The starting design is a 66-residue helical minibinder that has no dependable modelled position on its target, human growth/differentiation factor 5.

Target sequence: APLATRQGKRPSKNLKARCSRKALHVNFKDMGWDDWIIAPLEYEAFHCEGLCEFPLRSHLEPTNHAVIQTLMNSMDPESTPPTCCVPTRLSPISILFIDSANNVVYKQYEDMVVESCGCR

Starting binder sequence: HLHLSDEALQIIVEQHIEILAYIESGQFDDALRAIDKLENEKRIPKKIRKKLARYMRELLEEYKAQ

This is the structural model for those sequences.
């Protein structure tokens, strides 16, 4: 029966999604930059969003500082903020474009794609 | 304001790592024993260790349901 997959209890503290990587599509043509960007005209940049709550799961790669801050937040949220969901690994893309001197340039730009997110 | 000694904070960080390792590897009986150890750790104030243990048990139950 379909209802057999319903669990008898749900963690109420997990009503909002935890820190994770989410899609963020960048379209240079929509930005009006296709007059100087030749390629790519779009790419997936991704972004990080979500809650950083104690306990911090290991895939979030928390520093000891983040563990302590998250602990303090769980005990007294009014005095200590939670840690932030931020990129922990990024990778580059290469862009072919026309510069101000009308030269065609191919250049690698660091930190353009989020590969993983964590609490810091 | 909550005040924890440096010793208590160190224990919490170490137990956090140990308990999560058990939970995330599916060693749920070991996780429960480690959570019980945390809850009974007298070097941590009682209100704090009970709250932490509750959070860890909630996470453990989430993993068991997956």

All structures here are computed, and each effect on binding is estimated from them rather than measured. Each mutant is built on the template, the best design so far. Residues belong to the binder unless marked as the target's.

## Mutant 1

What does K51->Y do in helix 3?

Prediction: The swap is predicted to be neutral. Trading a positive charge for an aromatic ring leaves the binder without a reliable placement, so the starting design remains the template.

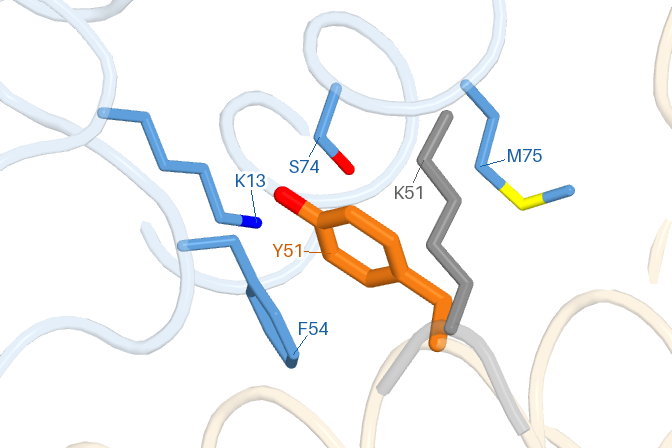
K51->Y, with the old side chain gray, the new one orange, and target K13, F54, S74 and M75 blue. Here and below, any dashes link polar atoms that lie close in one sampled model; only those that persist from model to model count as bonds in the text.

## Mutant 2

How does the loop swap L2->M fare?

Prediction: An equally poor complex is expected. Methionine is hydrophobic like leucine but more flexible, and neither version settles on the target. L2 stays.

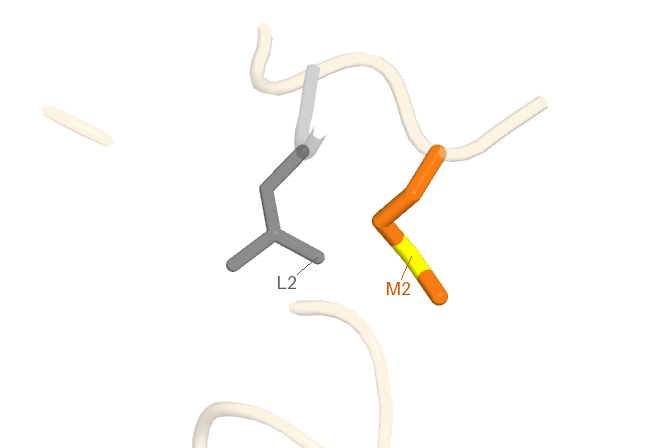
L2->M, with the old binder overlaid on the new pose and no target residue close enough to draw.

## Mutant 3

What follows from K51->S?

Prediction: No benefit is predicted. With a small polar side chain here, the binder's position is still uncertain, and the swap is dropped.

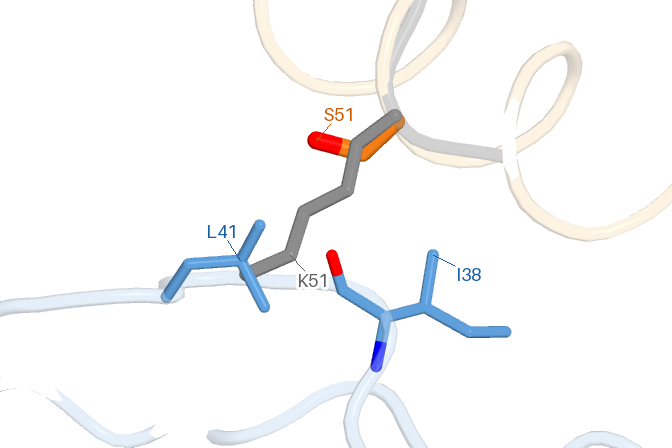
K51->S with target I38 and L41, the old binder overlaid on the new pose.

## Mutant 4

And the hydrophobic alternative, K51->L?

Prediction: Leucine is predicted to be harmless but no real help. Aromatic, polar and aliphatic replacements all leave the placement unresolved, suggesting that K51 is not the main limitation. It stays.

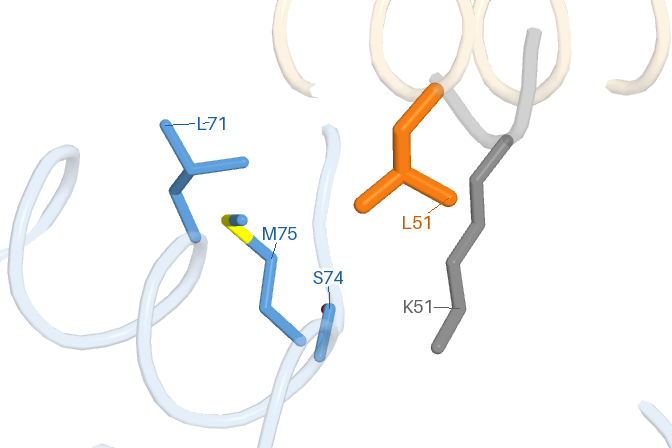
K51->L with target L71, S74 and M75.

## Mutant 5

Does L2->V change the picture?

Prediction: The modelled complex is as poor as before. Shortening this loop side chain yields no trustworthy contacts to interpret, and the template is unchanged.

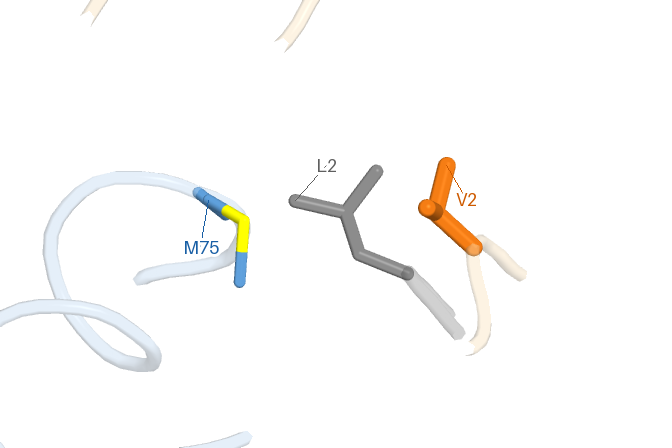
L2->V with target M75.

## Mutant 6

What is the effect of E62->S in helix 3?

Prediction: Removing this negative charge is predicted to make no difference. The binder still lacks a definite site, so E62 is retained.

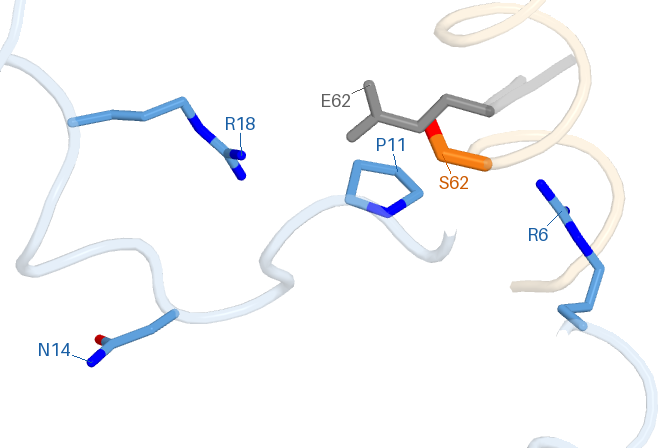
E62->S with target R6, P11, N14 and R18.

## Mutant 7

How does L20->I in helix 1 compare?

Prediction: It is predicted to stabilize the complex and is carried forward. The previously unsettled binder now has a defined pose, with I20 just grazing target P55, L56, R57 and S58. Isoleucine branches nearer the backbone, which may alter local packing, but such light contacts do not explain the gain.

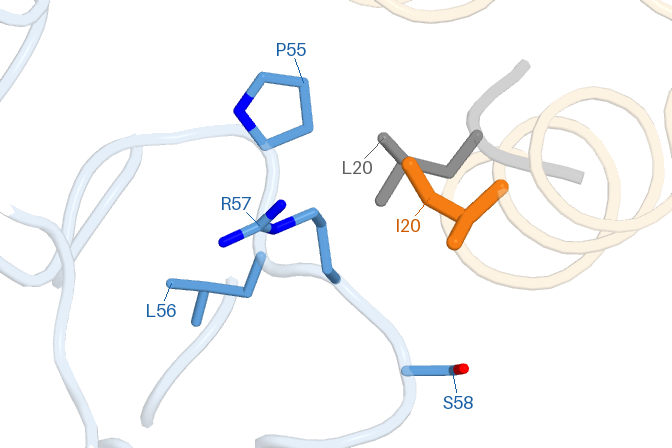
L20->I with target P55, L56, R57 and S58.

## Mutant 8

What happens with H16->V in helix 1?

Prediction: Valine is predicted to destabilize the complex severely. In the template, H16 nestles against target F54, P55, L56 and V67 and hydrogen-bonds to the backbone of target L56. With valine the defined pose disappears, plausibly because its short side chain offers neither that reach nor that bond.

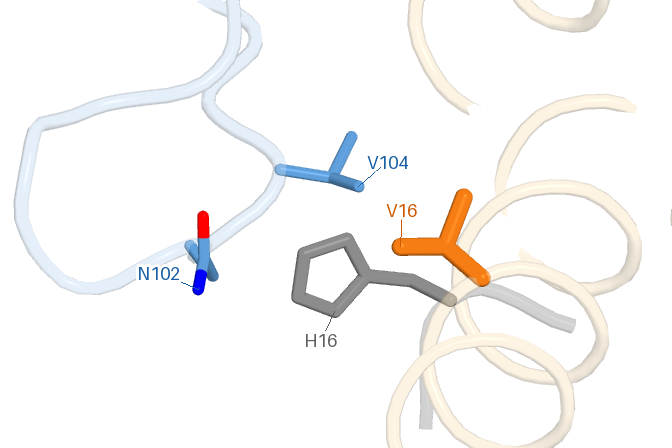
H16->V with target N102 and V104, the old binder overlaid on the new pose.

## Mutant 9

What about a larger ring, H16->W?

Prediction: The swap is predicted to be harmful. The binder adopts a different pose, with W16 against target I98 and V104 and hydrogen-bonded to the backbone of target N102. Tryptophan may be too bulky for histidine's niche beside target F54. H16 stays.

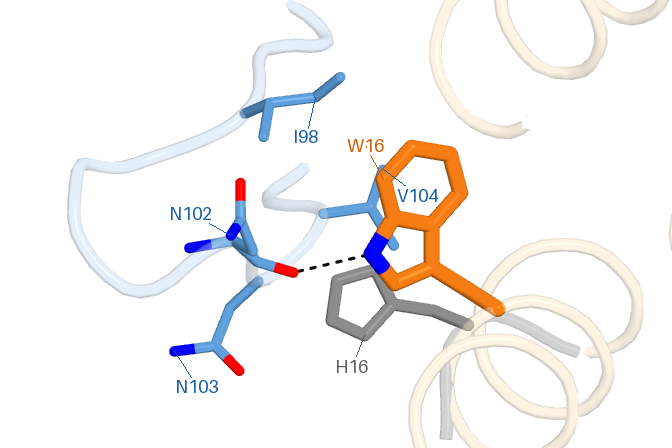
H16->W with target I98, N102, N103 and V104, the old binder overlaid on the new pose.

## Mutant 10

Does M56->S in helix 3 matter?

Prediction: It is predicted to be very harmful and is discarded. M56 rests against target F54 and P55, whereas the serine mutant has no reliable placement. Serine is probably too small and polar to cover those nonpolar rings.

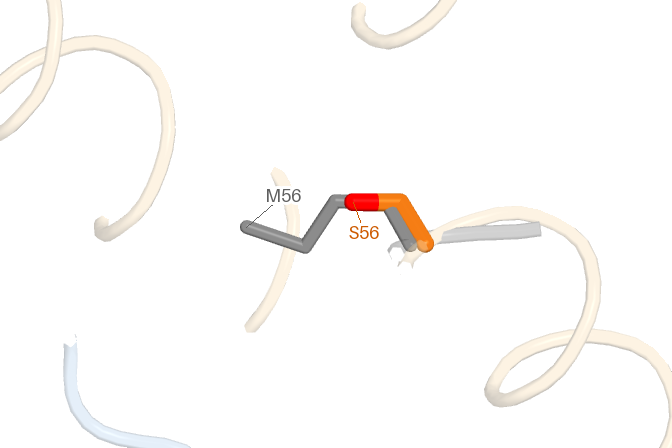
M56->S, with the old binder overlaid on the new pose and no target residue within drawing range.

## Mutant 11

How does H16->N fare?

Prediction: Asparagine is predicted to destabilize the complex greatly, and the binder's position becomes uncertain. Its amide can form hydrogen bonds, so that ability alone appears insufficient to replace histidine's ring. The template keeps H16.

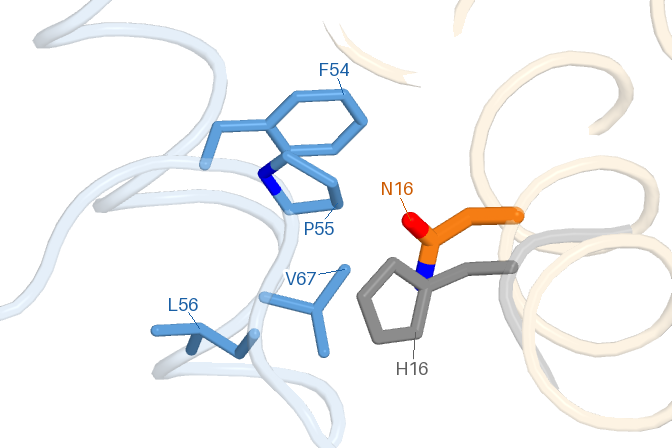
H16->N with target F54, P55, L56 and V67.

## Mutant 12

What does an acid do here, as in H16->E?

Prediction: This too is predicted to be very harmful, leaving no dependable pose. Burying a negative charge among the largely nonpolar target residues around H16 is likely costly. The swap is dropped.

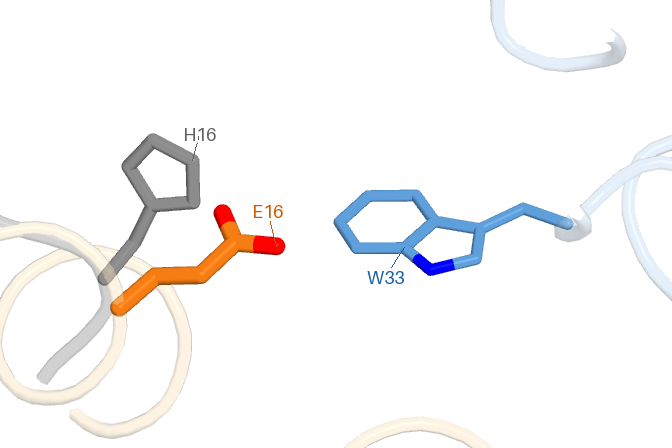
H16->E with target W33, the old binder overlaid on the new pose.

## Mutant 13

What comes of L9->Q in helix 1?

Prediction: Glutamine is predicted to stabilize the complex greatly, and this mutant becomes the template. Both side chains lie against target I68, while elsewhere Y55 gains contact with target M75. Glutamine may suit a partly exposed position, packing with its stem while its amide faces water, though the contacts do not account for so large a gain.

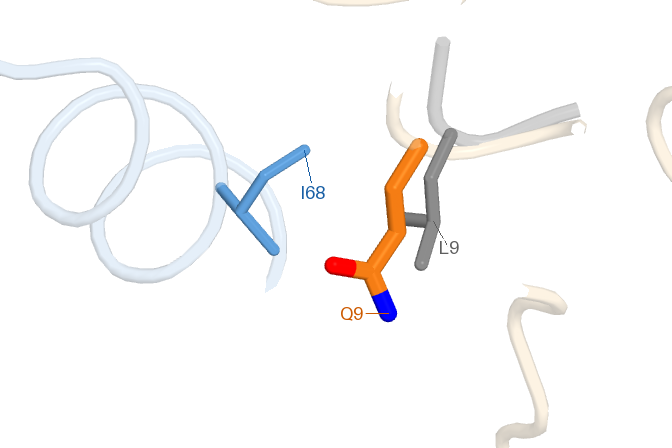
L9->Q with target I68.

## Mutant 14

With Q9 in place, what does H16->N do?

Prediction: It is again predicted to be harmful, so H16 stays. A pose survives this time, but N16 touches only target V67, giving up target F54, P55 and L56 and the backbone hydrogen bond. Y55 also loses target M75. Histidine seems to supply packing and polar bonding together.

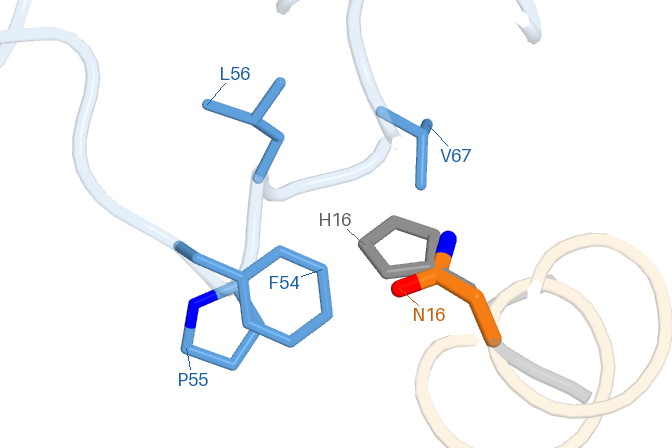
H16->N with target F54, P55, L56 and V67.

## Mutant 15

What do I17->F in helix 1 and I48->V in helix 3 do together?

Prediction: The pair is predicted to be helpful, and both swaps enter the template. I17 had no consistent target contact, but F17 reaches target P62 and V67, nonpolar partners suited to an aromatic ring. V48 meets target M75, as I48 did. Elsewhere, L2 gains target M72 and Y55 loses target M75. The added ring is a plausible cause, but neither swap is tested alone.

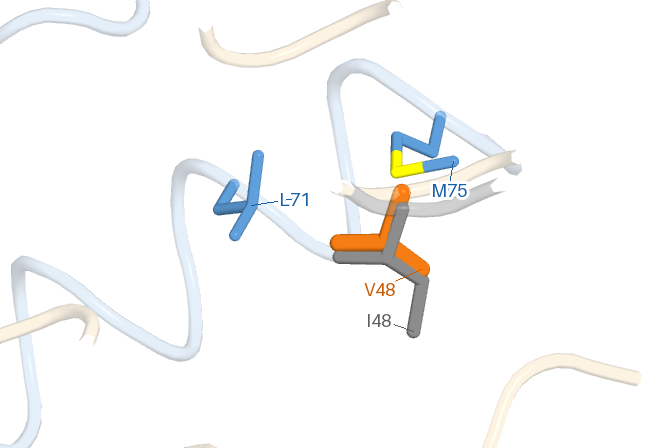
I48->V with target L71 and M75.

## Mutant 16

How does the charge reversal K50->E in helix 3 play out?

Prediction: It is predicted to be roughly neutral and is not kept. Neither side chain steadily engages the target, which may explain the tolerance. Elsewhere, E62 gains packing and a salt bridge with target K13, while V48 loses target M75.

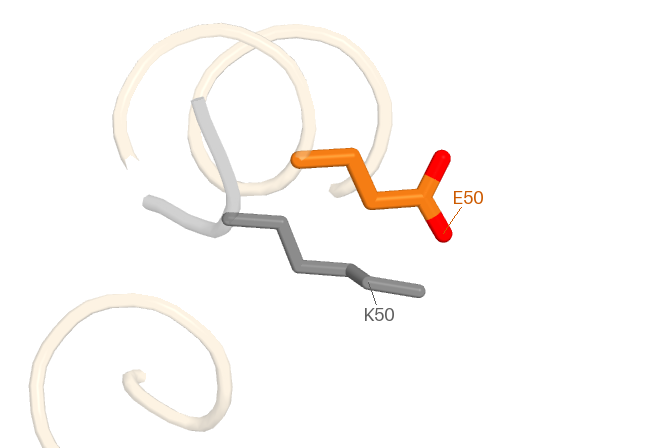
K50->E, with no target residue near enough to draw.

## Mutant 17

What results from K37->R in helix 2 combined with Y55->K in helix 3?

Prediction: Together they are predicted to be harmless, without improving on the template, which stays. Position 37 has no persistent target contact either way. Y55 lies against target F54, P55, L71 and S74 and hydrogen-bonds to the backbone of target S74, whereas K55 keeps only target F54. L2 and V48 also lose target M72 and M75, respectively. However, K51 picks up packing and a backbone hydrogen bond at target S74, perhaps compensating.

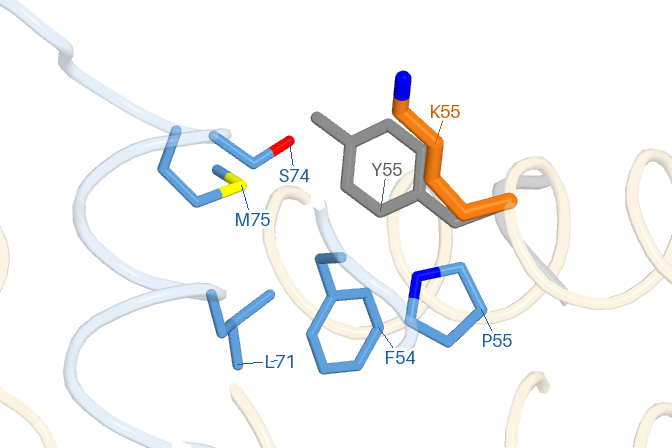
Y55->K with target F54, P55, L71, S74 and M75.

## Mutant 18

What does the reversal I20->L do in this template?

Prediction: Little change is predicted, and I20 stays. The side chain's contact shifts from target P55 to target R57. R54 gains a hydrogen bond to the backbone of target G8, E58 and E62 form salt bridges with target K9 and K13 respectively, and L2 loses target M72. Isoleucine's earlier advantage apparently depends on the rest of the sequence.

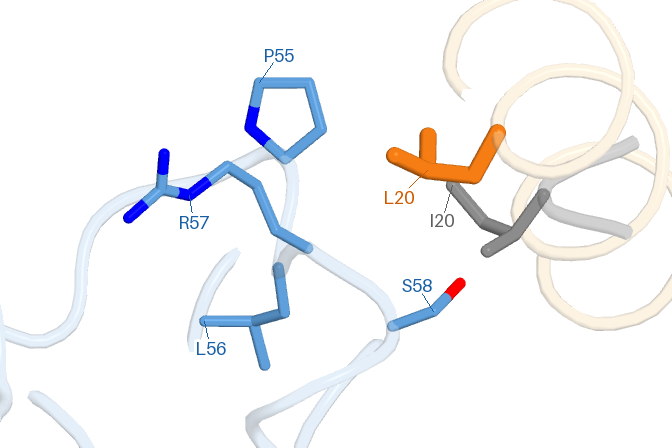
I20->L with target P55, L56, R57 and S58.

## What the target favors

The best design is mutant 15, carrying L9->Q, I17->F, L20->I and I48->V. Its interface is confidently modelled, and its complex is predicted to be far more stable than the starting one.

Final binder sequence: HLHLSDEAQQIIVEQHFEIIAYIESGQFDDALRAIDKLENEKRIPKKVRKKLARYMRELLEEYKAQ

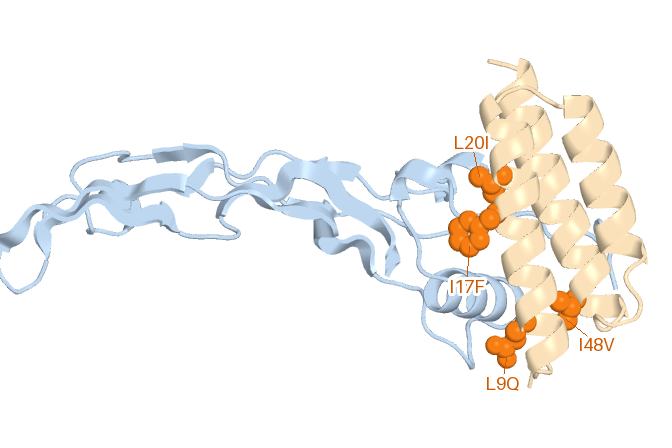
The whole final complex, with the target pale blue, the binder pale orange and side chains that differ from the start as orange spheres.

The predictions favor a binder whose helices 1 and 3 cover the target's nonpolar surface, from target loop residues F54, P55 and L56 to target helix residues V67, I68, L71 and M75. The clearest preferences are histidine at 16, for ring packing and a backbone hydrogen bond, hydrophobic methionine over serine at 56, and glutamine over leucine at 9. Aromatic F17 and small hydrophobic V48 are favored as a pair.

L2, I12, V13, L52 and L59 extend the modelled hydrophobic surface, E24 hydrogen-bonds to target S58, and E62 pairs with target R18, though none is varied in a well-placed template. Position 20 accepts either isoleucine or leucine in the final background, and the swaps tried at 37, 50 and 55 are tolerated.

The predictions argue against replacing H16 with a smaller, bulkier or acidic residue, and against a small polar residue at 56. New salt bridges elsewhere do not necessarily bring a predicted gain.